# Fitting a minibinder to a bacterial SnoaL-like protein

A protein surface that mixes oily side chains with charges and exposed backbone poses a chemical problem: a binder must cover the nonpolar parts without cutting polar groups off from their partners. The target here, a bacterial SnoaL-like domain-containing protein, offered such a surface. All structures and binding outcomes below were computed by a prediction model, not measured.

Target sequence: MMTHYSDNTLKVAHQGFEFFTQGLATGEWQKFLDMLTEDFTFWFPMGEFHGLNVGKERAKEFFTYVSESFHTGIQISSLDRVTSNETTVVFEFRDEGLFLGKPYKNRVAVSFDVRGDKICSYREYFGSDGKSN

Starting minibinder: GLSKPLQFLAGMMVFYLIQEGVVTEEEVEKHPPEVEEVDGSLVLRFKNQTIKVDIDEFIDKYLSNQ

Modelled complex:
């Protein structure tokens, strides 16, 4: 008897993504943080939080920092693709908002690893078009 | 210090400078730049070079795109 984790994985990840969306838009992160394992890790490509980061306290610091950096929050304007396997769900989306009074728009991929009913890992990748010069 | 939006912006500037090959990830990890706001720009002082990036121009080019 082989349990198919993809149904549970997708369910947990989508619930997490909904709370993540709310956190980006409103700065209210507690629901998202409650879905994270105690040994949660996240990878972010830039700044003070560049690279691998460990723990829910570090995660709270990071997600709060992100939302506080945008005056009116960040809105997810489209969810373009969801791809998954037994343990991982990748959300490809576009977001937008106001940053320092100017329009902000970005293409983002966020990967959630799921363990049980929680998210144990997060990786974020920013789009780049490889601009030729 | 820099305000939180400007700290975030500095991180984004460094990220794109790495992507464009202006500095390397290794160089930045070993010697994170000092950052100062000057007249509508951020001045990024790496170990071997200093790069001044206009805030409005950067946002328009990299953060208002598709």

Each variant was built on, and compared with, the template, meaning the best design so far. Replacements always refer to the binder.

## 1. p.Glu25Lys and p.Ile59Lys

The predicted effect of p.Glu25Lys with p.Ile59Lys was a large reduction in binding. Binder Glu25 had hydrogen-bonded to target His50, and binder Ile59 had rested against target Phe99, Leu100 and Lys102. The variant could not be placed reliably. A positive charge beside that largely oily patch may have been costly, but the replacements were not tested separately.

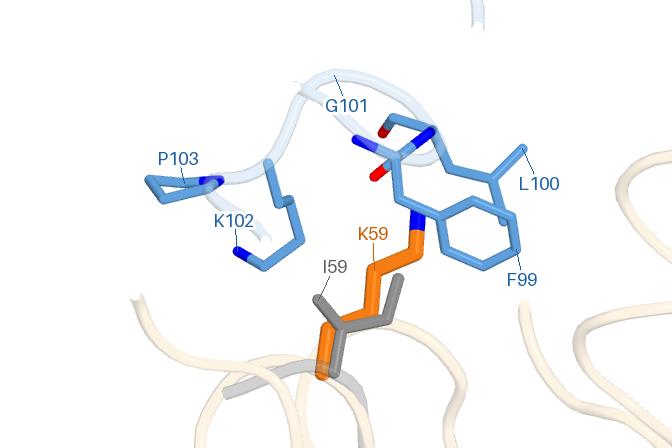
p.Ile59Lys overlaid on the earlier pose near target Phe99, Leu100 and Lys102, with the old side chain gray, the new one orange and target residues blue. In every panel, a dashed line is a polar contact in that particular model; a bond that most other predictions lack is treated as absent in the text.

## 2. p.Lys4Arg

With p.Lys4Arg, the modelled complex stayed about as stable as before. Arginine kept lysine's salt bridge to target Glu68 and added packing against target Tyr65, Glu68 and Ser69, while binder Glu25 lost its hydrogen bond to target His50. Either positive side chain seemed to serve.

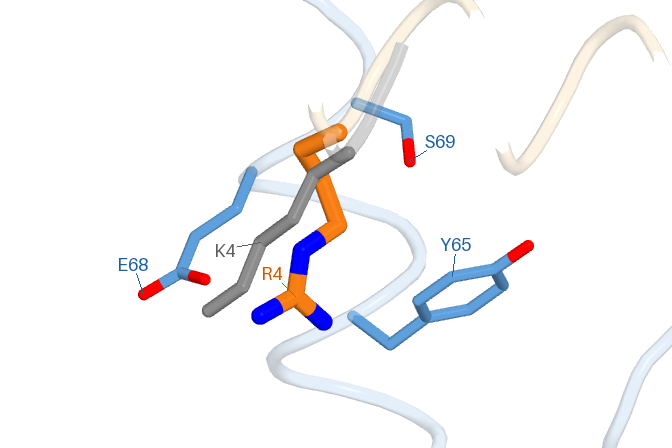
p.Lys4Arg beside target Tyr65, Glu68 and Ser69.

## 3. p.Gln7Met and p.Glu29Thr

After p.Gln7Met and p.Glu29Thr, the complex was expected to form about as readily. Binder residue 7 only grazed target Tyr65 in either form, and threonine gave up Glu29's contact with target His50. Both positions appeared peripheral.

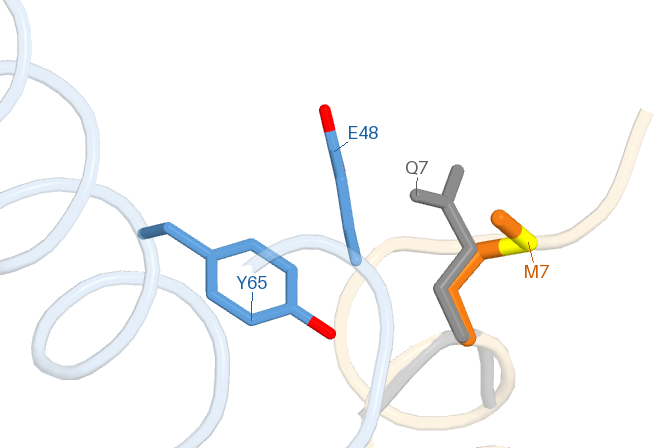
p.Gln7Met near target Glu48 and Tyr65.

## 4. p.Phe8Thr

With p.Phe8Thr in place, predicted binding was weaker than for the template. The binder's ring had nestled among target Tyr65, Ser69, Phe70 and Phe99, and no dependable pose emerged without it. Threonine was probably too small and polar to fill this aromatic hollow.

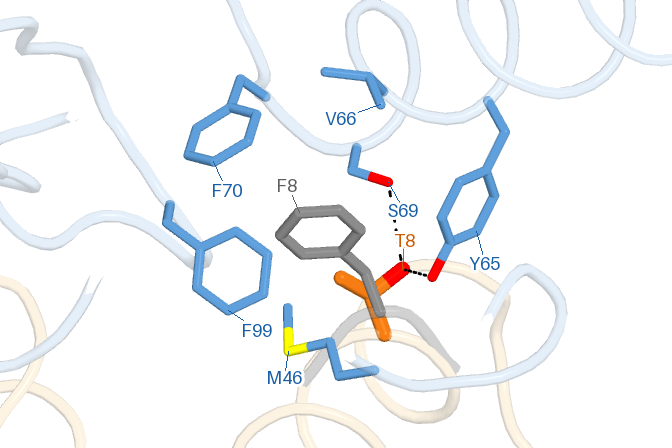
p.Phe8Thr among target Tyr65, Ser69, Phe70 and Phe99.

## 5. p.Gln7Ala and p.Gly11Glu

The computed affinity conferred by p.Gln7Ala with p.Gly11Glu far exceeded the template's. Binder residue 7 remained marginal. Where binder Gly11 had scarcely reached the target, glutamate lay against target Met46, Gly47 and Tyr65 and hydrogen-bonded to Tyr65 and the Glu48 backbone, despite Glu48's like charge. Binder Tyr16 also engaged target Ser128. The contacts pointed to glutamate as the likelier cause, though neither replacement was isolated. This variant became the template.

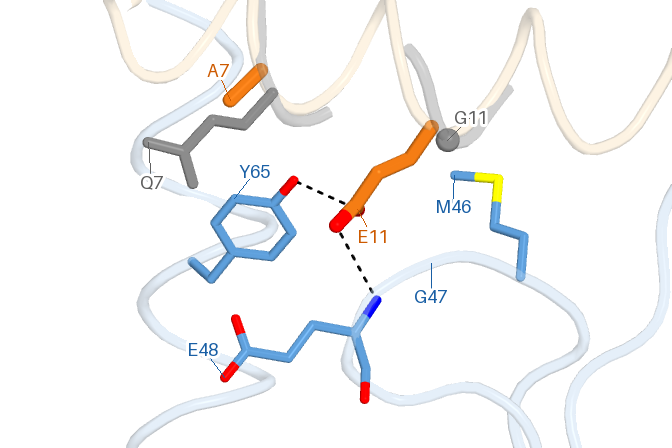
p.Gly11Glu and p.Gln7Ala beside target Met46, Gly47, Glu48 and Tyr65.

## 6. p.Pro5Ser and p.Asp56Tyr

The effect of p.Pro5Ser with p.Asp56Tyr on predicted binding was neutral. Serine traded proline's packing against target Ser69 and His71 for a hydrogen bond to the Ser69 backbone, still touching target Leu100. Tyrosine leaned on target Lys102 as aspartate had. The exchanges apparently balanced, and the template was kept.

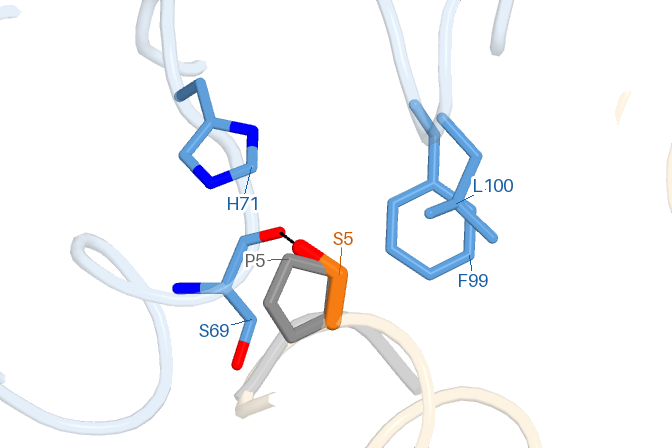
p.Pro5Ser near target Ser69, His71 and Leu100.

## 7. p.Phe15Arg

Owing to p.Phe15Arg, the modelled complex weakened greatly. Binder Phe15 had covered target Pro45, Met46 and Phe126, and the arginine variant found no convincing position. These nonpolar residues would offer little compensation for stripping water from a charged group.

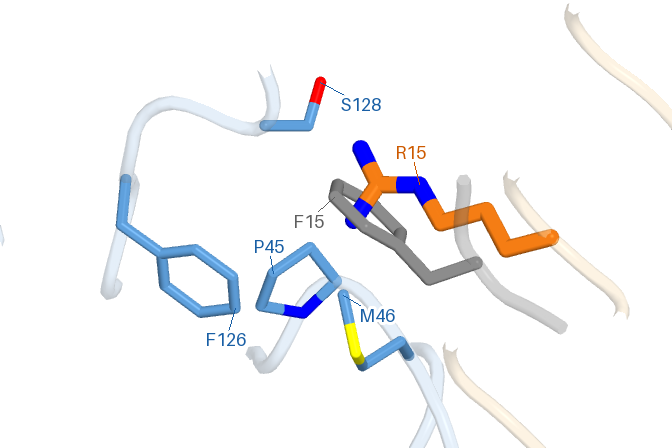
p.Phe15Arg facing target Pro45, Met46 and Phe126.

## 8. p.Met12Leu

When the binder underwent p.Met12Leu, its complex was predicted to form about as readily. Leucine touched target Met46 and Phe126 just as methionine had, consistent with their similar size and oiliness. Methionine stayed in the template.

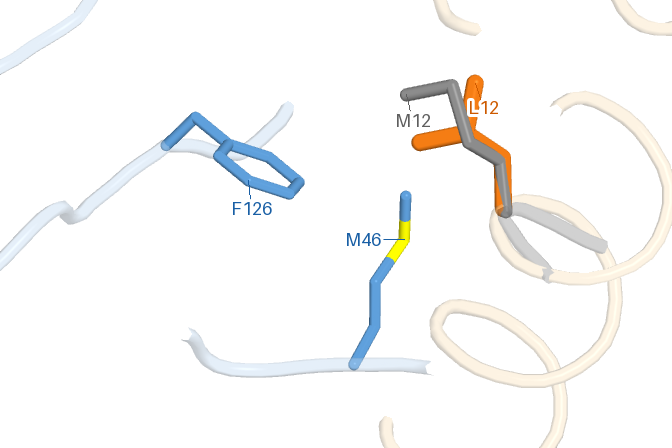
p.Met12Leu against target Met46 and Phe126.

## 9. p.Leu9Ala

With p.Leu9Ala in place, computed binding was stronger than for the template. Alanine still touched target Phe99. Binder Lys4 gained contact with target Tyr65, and binder Ile55 took over from Ile59 against target Leu100, although binder Tyr16 lost its hydrogen bond to target Ser128. Removing bulk may have let the helices settle more comfortably. Alanine was carried forward.

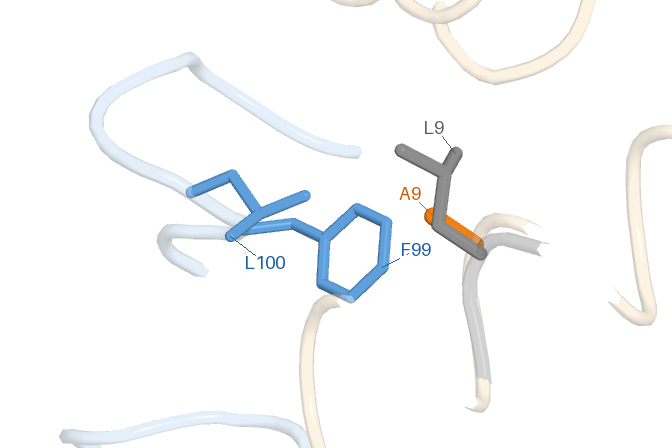
p.Leu9Ala beside target Phe99 and Leu100.

## 10. p.Phe15Trp

The predicted affinity conferred by p.Phe15Trp trailed the template's. Tryptophan kept phenylalanine's partners, hydrogen-bonded to the target Pro45 backbone and reached target Gly127, which binder Tyr16 no longer packed against. The larger ring may have crowded its neighbour: added contacts need not mean a better fit.

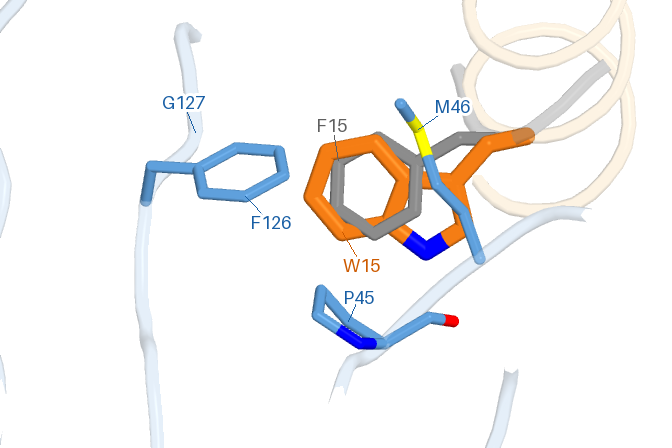
p.Phe15Trp against target Pro45, Met46, Phe126 and Gly127.

## 11. p.Tyr16Ile and p.Lys61Ala

The modelled effect of p.Tyr16Ile with p.Lys61Ala was a reduction in binding. Isoleucine retained contact with target Ser128 but lost tyrosine's packing and backbone hydrogen bond at target Gly127. Binder residue 61 merely brushed the target in either form, while binder Asn65 lost hydrogen bonds to target Lys105 and Asn106. Losing tyrosine was a plausible but unproven cause.

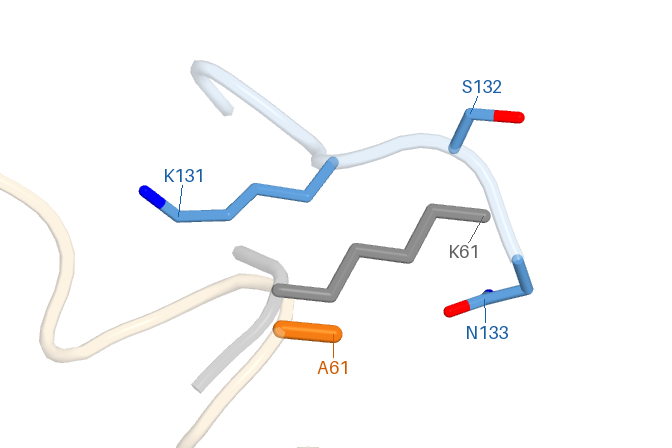
p.Lys61Ala near target Lys131, Ser132 and Asn133.

## 12. p.Glu11Lys

Owing to p.Glu11Lys, the predicted complex weakened sharply, leaving no trustworthy pose. Target Glu48 might have seemed to invite a positive partner, but binder Glu11 had been hydrogen-bonding to its backbone and to target Tyr65. Lysine cannot accept hydrogen bonds. Since glycine had been tolerated here, lysine's length or charge probably did additional harm.

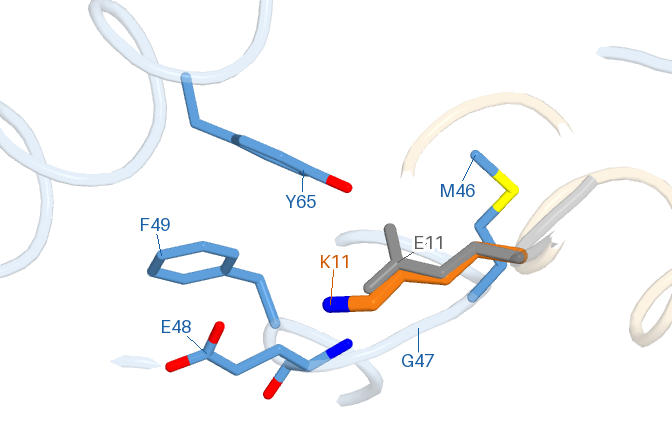
p.Glu11Lys overlaid on the earlier pose near target Gly47, Glu48 and Tyr65.

## 13. p.Phe15Glu and p.Tyr62Phe

After p.Phe15Glu and p.Tyr62Phe, the complex was expected to form far less readily, and its geometry was uncertain. Binder Tyr62 had only skimmed target Ser128. Glutamate, like arginine earlier, put a charge where phenylalanine had covered target Pro45, Met46 and Phe126, making it the more likely culprit.

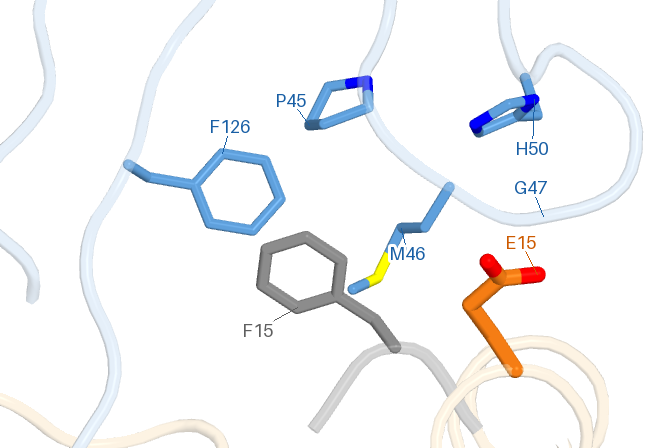
p.Phe15Glu facing target Pro45, Met46 and Phe126.

## 14. p.Asp56Asn and p.Leu63Phe

With p.Asp56Asn and p.Leu63Phe in place, predicted binding was about the same as for the template. Asparagine stayed against target Lys102. Phenylalanine exchanged leucine's contact with target Phe99 for Asn106, keeping Tyr104 and the backbone hydrogen bond to Lys105. A bond between backbones can outlast a side-chain change, which may explain the tolerance. Neither replacement was retained.

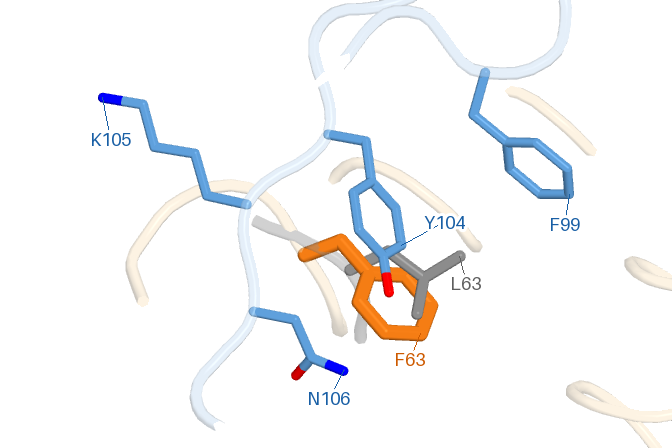
p.Leu63Phe beside target Phe99, Tyr104, Lys105 and Asn106.

## 15. p.Pro5Glu

The computed affinity conferred by p.Pro5Glu fell short of the template's. Glutamate kept proline's contacts with target Ser69, His71 and Leu100 and hydrogen-bonded to the His71 backbone. However, binder Lys4, Phe8 and Glu11 each lost an interaction with target Tyr65, suggesting that the longer side chain shifted the first helix.

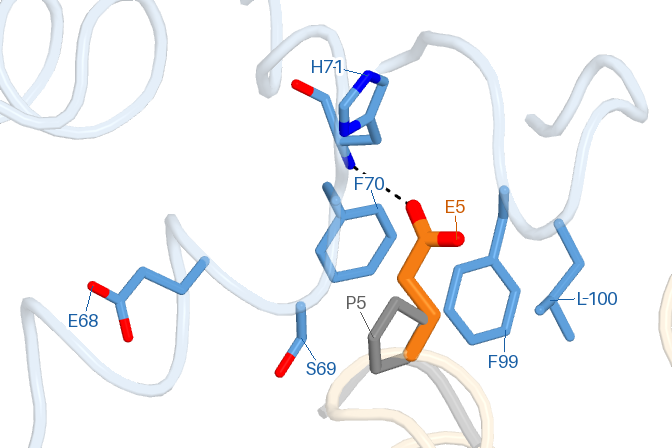
p.Pro5Glu near target Ser69, His71 and Leu100.

## 16. p.Met12Leu and p.Ile55Thr

The effect of p.Met12Leu with p.Ile55Thr on predicted binding was an improvement. Leucine reached target Phe99 and Phe126 as well as methionine's partner, Met46. Threonine added target Phe99 and Lys102 to isoleucine's contact with Leu100, though binder Asp60 lost its salt bridge to Lys102. Leucine alone had been neutral on an earlier template, so the gain may have depended on threonine or on the combination. Both entered the template.

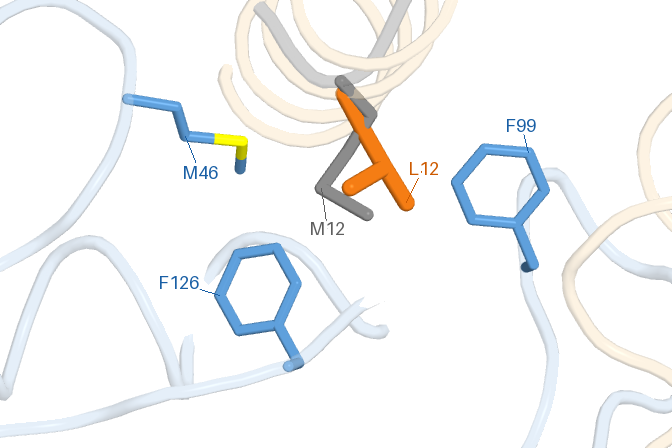
p.Met12Leu among target Met46, Phe99 and Phe126.

## 17. p.Lys61Arg and p.Gln66Asn

With p.Lys61Arg and p.Gln66Asn, the modelled complex held about as well as before. Both binder positions had barely met the target. Arginine now hydrogen-bonded to the target Gly130 backbone, and asparagine's backbone to target Arg94 and Arg107. Such bonds at the rim probably gained little over bonds to water, and the template stood.

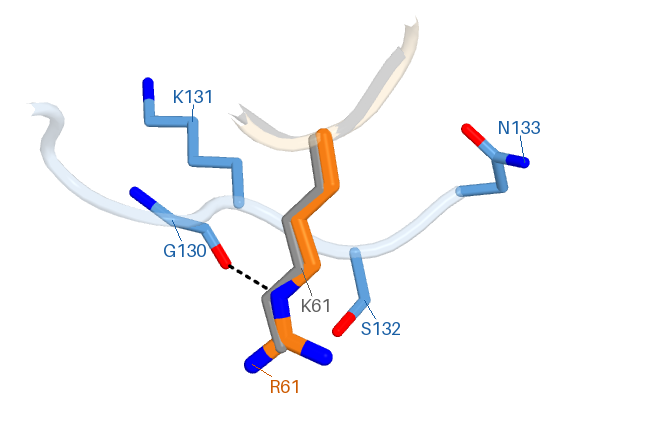
p.Lys61Arg near target Gly130, Lys131 and Ser132.

## 18. p.Leu12Met and p.Tyr62Pro

After p.Leu12Met and p.Tyr62Pro, the complex was predicted to form far less readily, with no reliable arrangement. Binder Leu12 had touched target Met46, Phe99 and Phe126, and binder Tyr62 had rested on target Ser128. Methionine had served in earlier templates, so suspicion fell on proline, which lacks a backbone amide hydrogen and could distort the end of the third helix.

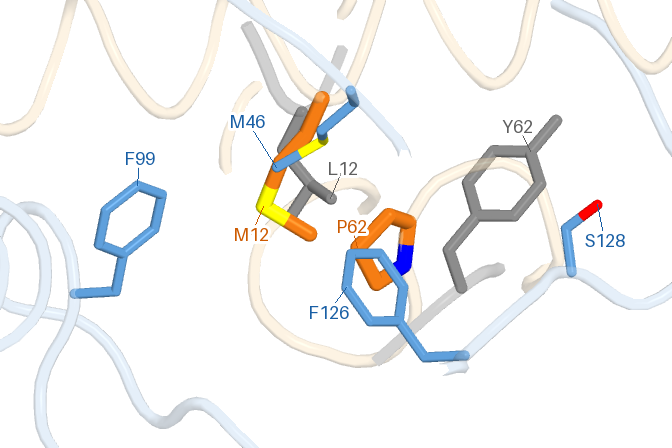
p.Leu12Met and p.Tyr62Pro near target Met46, Phe99, Phe126 and Ser128.

## 19. p.Pro5Gln

With p.Pro5Gln in place, computed binding was weaker than for the template. Glutamine kept proline's contacts with target Ser69 and His71 and hydrogen-bonded to His71, but binder Lys4 lost its hold on target Tyr65 and Ser69. Glutamate had also fared poorly, whereas serine was tolerated, suggesting that length mattered more than charge.

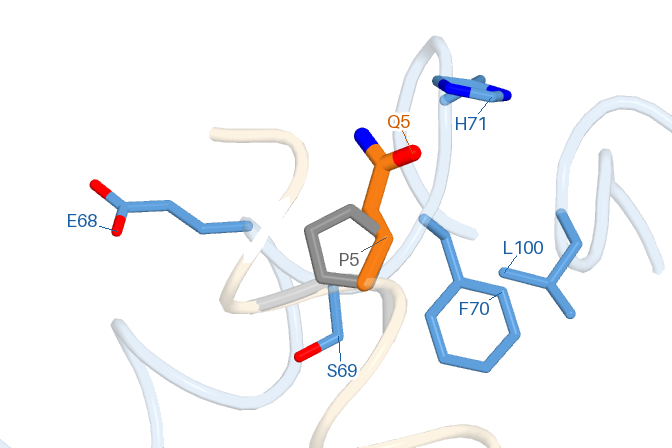
p.Pro5Gln near target Ser69 and His71.

## What the predictions favor for this target

The best design was variant 16, carrying p.Gln7Ala, p.Leu9Ala, p.Gly11Glu, p.Met12Leu and p.Ile55Thr. Its interface was modelled confidently, and its predicted binding far surpassed the starting design's.

Final minibinder: GLSKPLAFAAELMVFYLIQEGVVTEEEVEKHPPEVEEVDGSLVLRFKNQTIKVDTDEFIDKYLSNQ

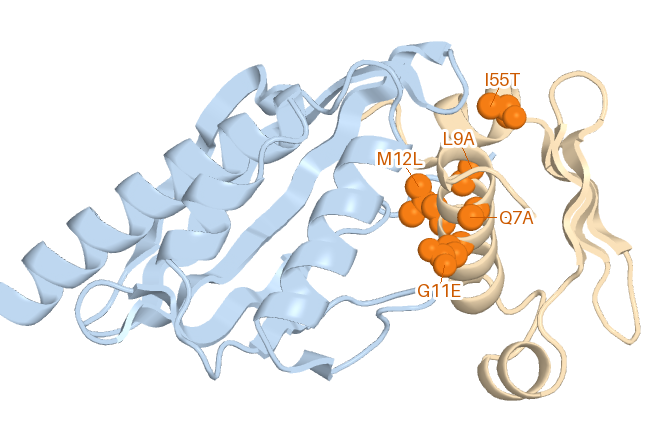
The final complex, with the target pale blue, the binder pale orange and side chains that differ from the start as orange spheres.

The predictions favored a closely fitted nonpolar core on the binder's first helix: phenylalanine at 8 against target Tyr65 and Phe70, leucine or methionine at 12 against target Met46 and Phe126, and phenylalanine at 15 over target Pro45 and Met46. Around target Phe99 and Leu100, the best design used compact binder residues, Ala9 and Thr55, with nonpolar Ile59 and Leu63 extending to target Tyr104.

Bordering that core, the favored binder offered glutamate at 11 for target Tyr65 and the Glu48 backbone, a positive side chain at 4 for target Glu68, tyrosine at 16 along target Gly127 and Ser128, and a backbone hydrogen bond from 63 to target Lys105.

On the binder, the predictions argued against charge or extra bulk at 15, threonine at 8, lysine at 11 and long side chains at 5. Less certainly, because they were tested only in pairs, they also disfavored lysine at 59 and proline at 62.